Side-chain swaps in a minibinder against the protease Prp

The target is ribosomal processing cysteine protease Prp: MIAVSVRKDKITVSGHAGYAEAGKDIVCAGVTALTMSLVKSLNDLTDDKIEYEISPGRVDIHCGNLSEAGMLLVDSFFIGICLFAEEYPGHVRIE

The starting design is an 87-residue minibinder: SSSSLSSSEAKQLLAAVLQNALEDFEAMFDEIEKNNVKTEEEKKKLKEIKESFKKQLQALASSNGDPKKAYKNALKDLIKALAELIS

This is the structural model for those sequences.
């Protein structure tokens, strides 16, 4: 199961969807795409200072004091995560 | 302050987010094609799903509607269509 936490100053994406084998898991691939798109977009499209850390099965994004643009990008990420949680309720959860 | 977003700026940001996501989703599409798509019918369906998503992205920046709703609908259509292809 993938757990996604969205807090004011930190976003955490952790775990494995367990939908299919590693390398074939479209739920993991889709959540990864949304997560990496968020990081890229915050860096490319805003002047917000963010740091992120990637470790096995975990991404942490440190995102305090986001601009209005940064908050829109996080909101867009969360919309995408909610859609995966709705389609795959046993594999993605929001904490 | 200068942190306020206009409707036009919000559209441009959401279109850029989808464009960035498209690049990352291309890796996902490649994995699906390699591992889950075996027949010509399934290959054709995946191509249609990809093209539909790309068209929705291209329309988002110029749409007169609610950009968050258009963004949500594009992702929802993609996720549902891929789930149906693979299931």
């Amino acid at each position: 199961m993938i757990a996604v936490s969205v807090r004011k100053d930190k976003i955490t994406v952790s775990g494995h969807a367990g939908y299919a084998e590693a390398g074939k898991d479209i739920v993991c691939a889709g959540v990864t795409a949304l997560t990496m798109s968020l990081v890229k977009s915050l860096n490319d499209l805003t002047d917000d200072k963010i740091e992120y850390e990637i470790s096995p099965g975990r991404v942490d994004i440190h995102c305090g004091n986001l601009s209005e643009a940064g908050m829109l990008l996080v909101d867009s990420f969360f919309i995408g995560i909610c859609l995966f949680a709705e389609e795959y309720p046993g594999h993605v959860r929001i904490e | 302050s200068s942190s306020s977003l206009s409707s036009s700026e919000a559209k441009q940001l959401l279109a850029a987010v989808l464009q960035n996501a498209l690049e990352d989703f291309e890796a996902m599409f490649d994995e699906i094609e390699k591992n889950n798509v075996k027949t010509e019918e399934e290959k054709k369906k995946l191509k249609e799903i990809k093209e539909s998503f790309k068209k929705q992205l291209q329309a988002l920046a110029s749409s007169n509607g609610d950009p968050k709703k258009a963004y949500k609908n594009a992702l929802k259509d993609l996720i549902k269509a891929l789930a149906e292809l693979i299931s």

All structures and binding changes here are computed predictions, not confirmed by measurement.

Under K76F, the predicted affinity of the binder does not move appreciably. Position 76, in the binder's third helix, rests against target L83 whether it holds lysine or phenylalanine. The lysine's hydrocarbon stem may already supply what that leucine needs. Binder K80 also comes to touch target E87, but the starting design remains the running best.

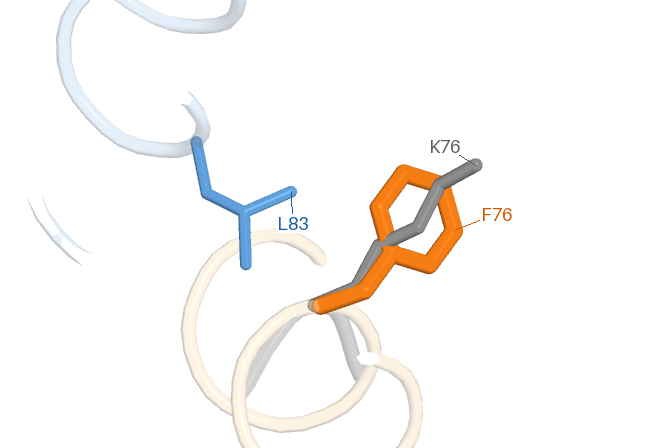
K76F beside target L83, with the old side chain in gray, the new one in orange and the target in blue. Here and below, any dashes link polar atoms that lie close in one sampled model; the description keeps to bonds found in a majority of the models.

Predicted affinity improves after I32V. This residue in the binder's first helix lies against target I26 before and after the swap, and binder M28 and L82 now reach I26 too. Valine is one carbon smaller than isoleucine and still hydrophobic, so it may let its neighbors close in around that target residue. This variant becomes the running best.

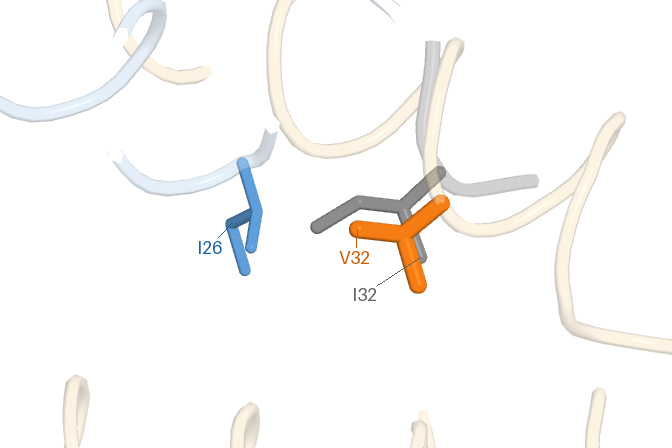
I32V with target I26.

Against the target, L13V is predicted to make a far worse binder. Binder L13, in the first helix, fills a hydrophobic patch formed by target L45, A69, L72 and L73. Valine keeps L72 and L73 but loses L45 and A69, probably because it is too short to span the patch. Farther away, binder E31 leaves target G23 and binder L82 leaves target I26. The swap is dropped.

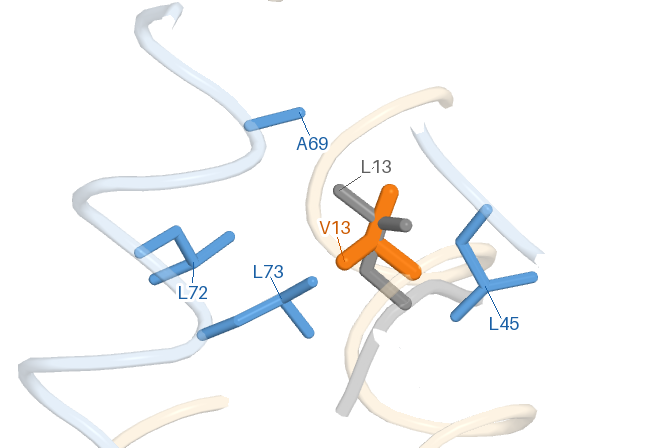
L13V with target L45, A69, L72 and L73.

Here M28E/E31F/Y71I lowers predicted binding. In the binder's first helix, M28 lies against target I26 and A29, whereas glutamate sits by A29, T32 and A33, bringing a charge to a largely nonpolar surface. Binder E31 touches target G23, but phenylalanine finds no lasting partner. In the third helix, Y71 contacts target S76 and I79 and hydrogen bonds to the S76 backbone, while isoleucine has no hydroxyl and only grazes S76.

Binder V17 and D24 gain contacts with target S41 and S37, respectively, but binder L5 and K68 lose target L72, and binder V32 loses target I26. The decline cannot be assigned to any one swap, and none is kept.

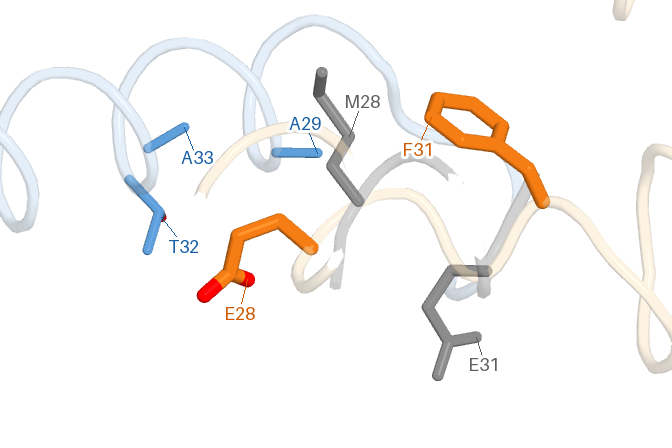
M28E and E31F with target A29, T32 and A33, the old binder laid onto the new pose.

Under L13F, the binder's affinity is predicted to fall sharply. Of the patch that leucine covers, phenylalanine retains only target L72. Binder L5, in the N-terminal loop, also loses its fit against target E68, A69 and L72, and new contacts from binder D24 and K68 do not compensate. Since both a smaller and a larger hydrophobic residue do badly, the site seems to select for leucine's shape. L13 stays.

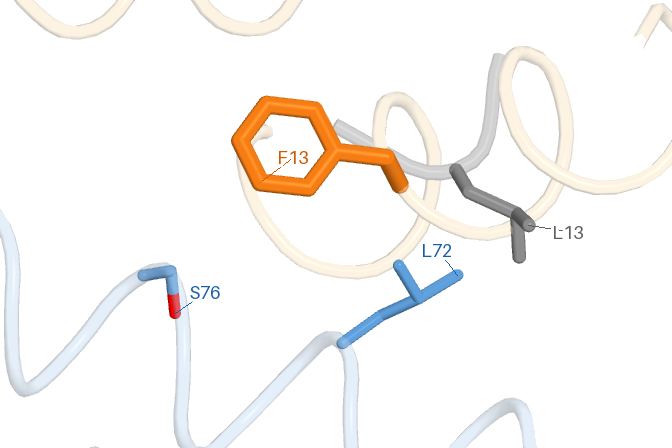
L13F with target L72 and S76, the old binder laid onto the new pose.

Predicted affinity is reduced after L75V. Both side chains touch target L83 from the binder's third helix, so the visible losses lie elsewhere: binder M28 and V32 part from target I26, and binder E31 from target G23. Leucine may help hold the binder's helices in register, a job that the shorter valine, also less suited to a helix, could do poorly. The running best keeps L75.

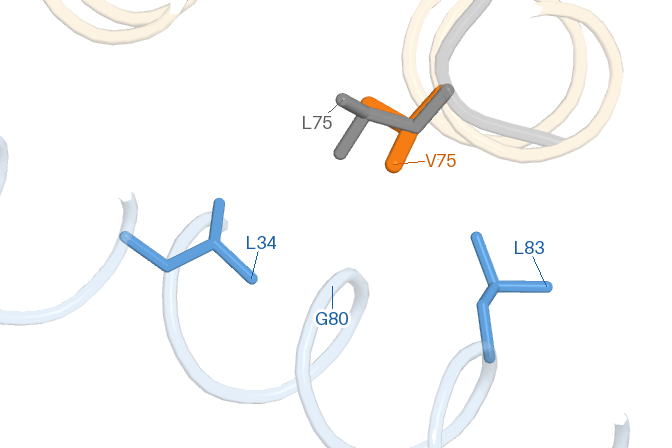
L75V with target L34, G80 and L83.

A10M makes for an essentially unchanged binder in the prediction. Alanine in the binder's first helix only brushes target L72, while methionine is long enough to settle against it. Binder D24 gains a hydrogen bond to the backbone of target S37, and binder L75 loses target L83. Binder L13 and L14 already cover L72, so more hydrocarbon there may add little. The swap is not carried forward.

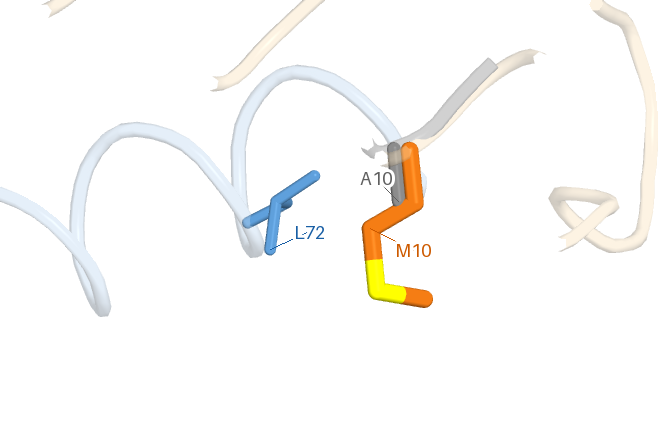
A10M with target L72.

Here K76L weakens computed binding. Leucine meets target L83, as lysine and phenylalanine do, but binder V32 loses target I26. The local contacts do not explain why leucine costs something when phenylalanine, tried on the starting design, does not. Neither hydrophobic replacement brings a predicted gain, and K76 stays.

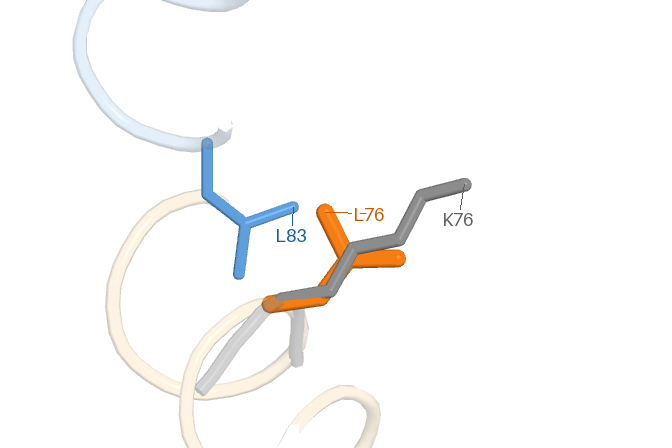
K76L with target L83.

Under V17H/E31T/K68L, predicted affinity moves upward. In the binder's first helix, V17 touches target L73 and makes a backbone hydrogen bond with target S37. Histidine lies against S37, S41 and L73 and hydrogen bonds to S41, its flat, polar ring plausibly suiting this mix of serine and leucine. Binder position 31 moves from target G23 to D25 and A29, and threonine removes a negative charge near that aspartate. In the third helix, K68 touches target L72 and forms a salt bridge with D75. Leucine gives up D75 and lies across L72, S76 and I79, a mostly hydrophobic surface.

Elsewhere, binder M28 gains target G30 and binder N35 hydrogen bonds to target D25. Binder Y71 loses target I79 and its hydrogen bond to S76, and binder K72 loses target L83. The credit belongs to the swaps as a group, and all three enter the running best.

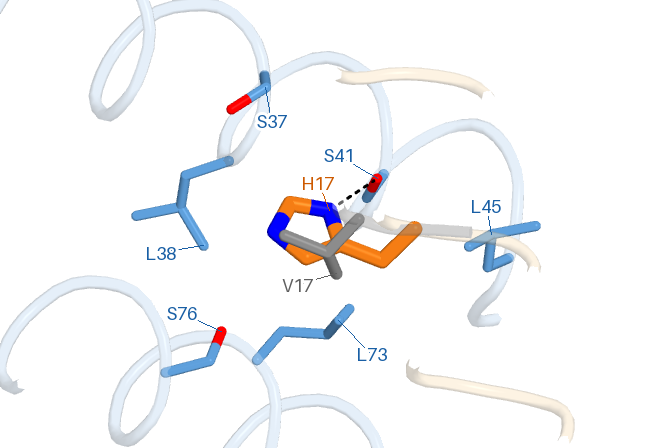
V17H with target S37, L38, S41, L45, L73 and S76.

Computed affinity is about the same after A83R. Alanine in the binder's third helix simply touches target E87. Arginine adds a salt bridge to it, a hydrogen bond to its backbone and contact with target Y88, while binder N36, K72 and I79 also gain contacts. Charge pairs at the rim of an interface compete with water, which may be why this richer network earns nothing. A83 is retained.

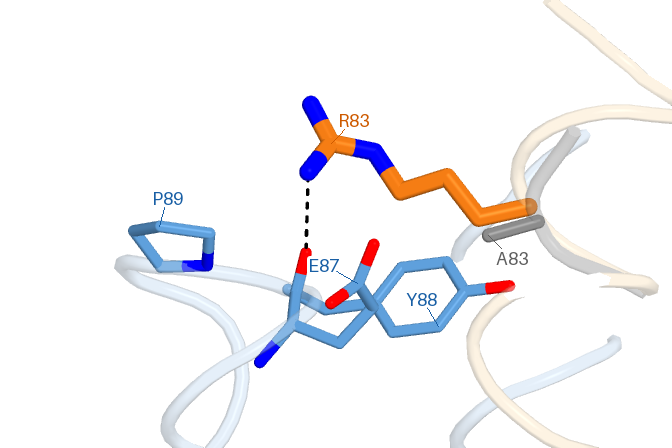
A83R with target E87, Y88 and P89.

A21V is predicted to make a better binder against this target. Alanine in the binder's first helix is in faint contact with target S37, and valine just reaches both L34 and S37. The clearer changes are around it: binder H17 adds a hydrogen bond to target S76, binder F25 gains target G30, and binder K72 regains target L83, although binder T31 loses target A29. The modest extra bulk may seat the helix better. This variant is the new running best.

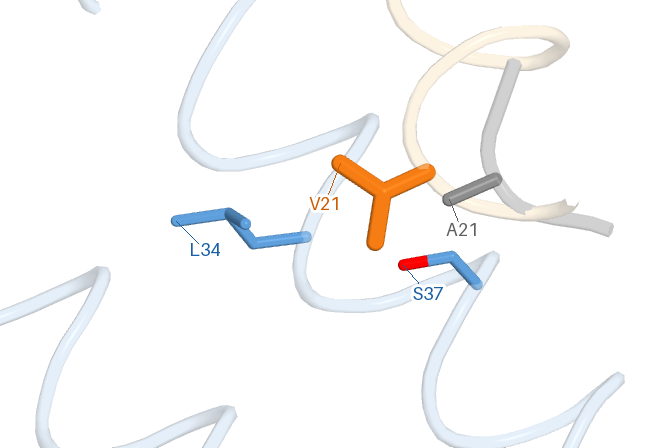
A21V with target L34 and S37.

Here H17K greatly lowers predicted binding. Lysine still touches target S41 and L73, but it loses S37 and the histidine's hydrogen bonds to S41 and S76. Binder F25 also loses target G30, while binder L75 regains target L83. A flexible, charged chain is probably a poor substitute for a ring that bridges these serines. This supports keeping H17, though it does not tell us how much histidine contributed when it replaced valine.

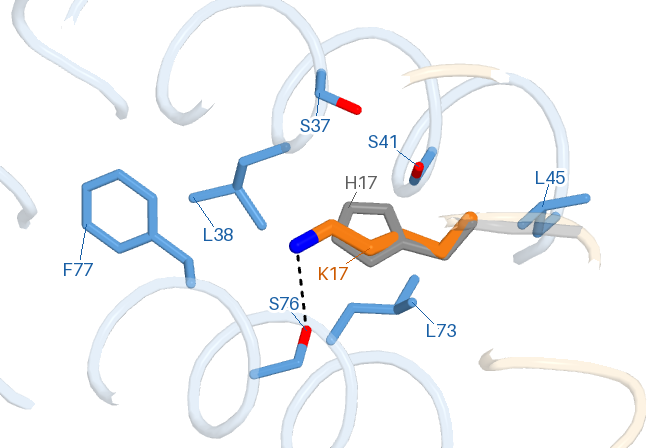
H17K with target S37, L38, S41, L45, L73, S76 and F77.

Under A83R, now on a binder carrying V21, predicted affinity holds level. Arginine again extends the alanine's contact with target E87 into a salt bridge and reaches target Y88. This time binder K80 loses its own salt bridge to E87, so one positive partner appears simply to replace another. The running best is unchanged.

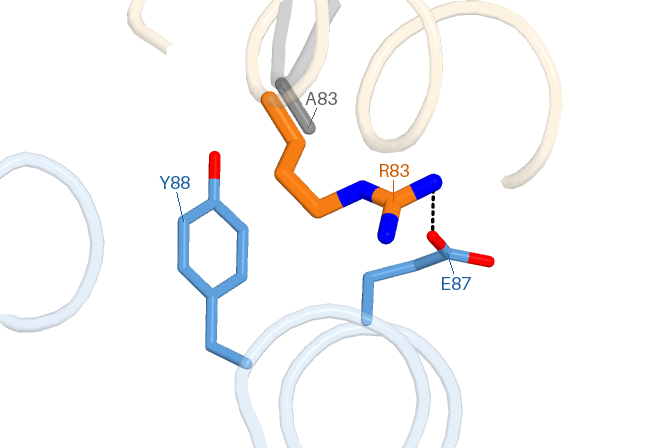
A83R with target E87 and Y88.

Affinity for the target is predicted to drop after E33G. Neither residue makes persistent contact with the target, and the only change at the interface is that binder L75 gains target L83, so the contacts do not explain the result. Glycine tends to destabilize helices, and it may loosen the binder's first helix right beside V32. The swap is discarded.

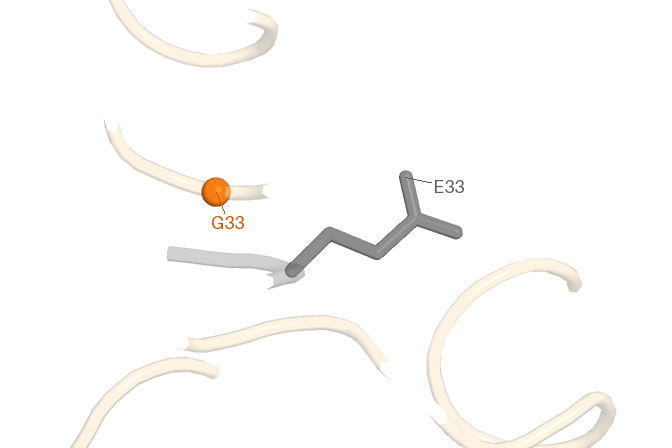
E33G, with no target residue close enough to be drawn.

Against the target, S4P makes for a binder of much the same predicted strength. Position 4 lies in the binder's N-terminal loop, where serine and proline alike only skim target E68. Proline restricts the backbone, but such a peripheral position seems indifferent to that. S4 stays.

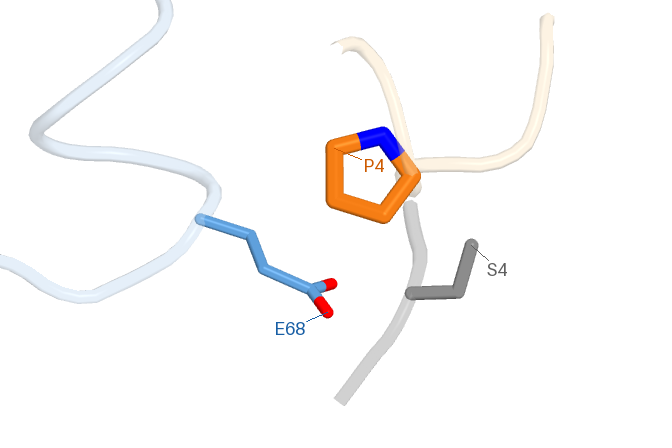
S4P with target E68, the old binder laid onto the new pose.

Here I86F reduces predicted binding. Near the end of the binder's third helix, isoleucine touches both Y19 and I26 of the target. Phenylalanine keeps I26 but loses Y19, a loss not offset by binder L75 gaining target L83. The compact, branched side chain probably fits between these loop and helix residues better than a flat ring does. The swap is not kept.

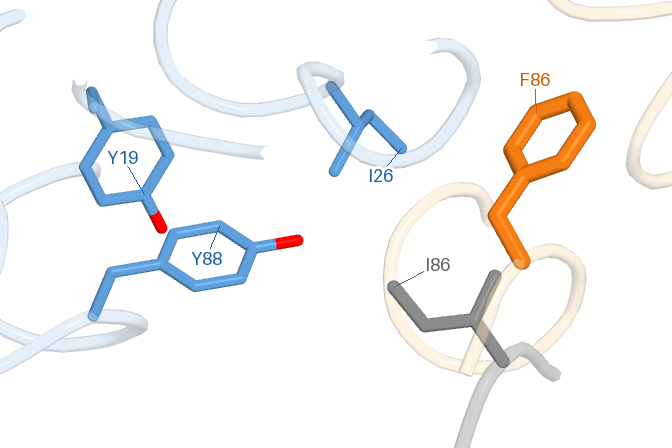
I86F with target Y19, I26 and Y88.

The best design overall carries V17H/A21V/E31T/I32V/K68L. It is predicted to bind far better than the start, with a confidently modelled interface.

Its sequence is: SSSSLSSSEAKQLLAAHLQNVLEDFEAMFDTVEKNNVKTEEEKKKLKEIKESFKKQLQALASSNGDPLKAYKNALKDLIKALAELIS

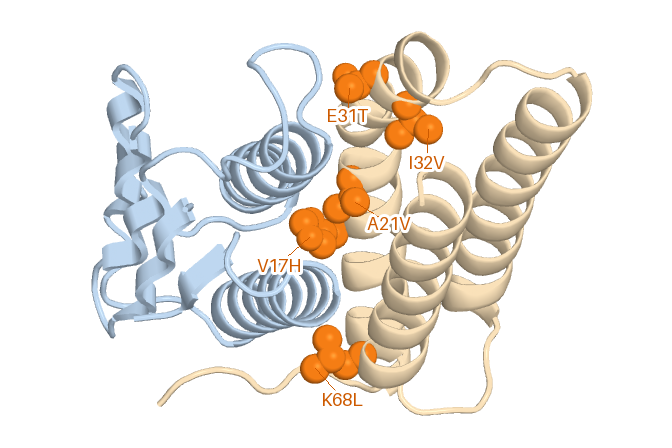
The whole final complex, with the target in pale blue, the binder in pale orange and the side chains that differ from the start as orange spheres.

For this target, the predictions favor closely fitted hydrophobic side chains around a polar center. Binder position 13 needs leucine for the patch of target L45, A69, L72 and L73. Binder position 17 does well with histidine, bonded to target S41 and S76, with valine nearby at 21. Around target I26, the preferred binder residues are valine at 32 and isoleucine at 86. Binder T31 and L68 belong to the favored combination, though neither is tested alone. In the final model, binder N20, E23 and D24 add polar links to target S41, K40 and S37, while binder F25 and I79 cover the nonpolar surfaces at target L34 and at L83 and F84.

The predictions argue against valine or phenylalanine at binder position 13, lysine at 17, glycine at 33, valine at 75, leucine at 76 and phenylalanine at 86. They show no benefit from more hydrocarbon against target L72 at binder position 10, or from an arginine facing target E87 at binder position 83. What they favor is a side chain whose shape and polarity match its site and leave the neighboring contacts well seated.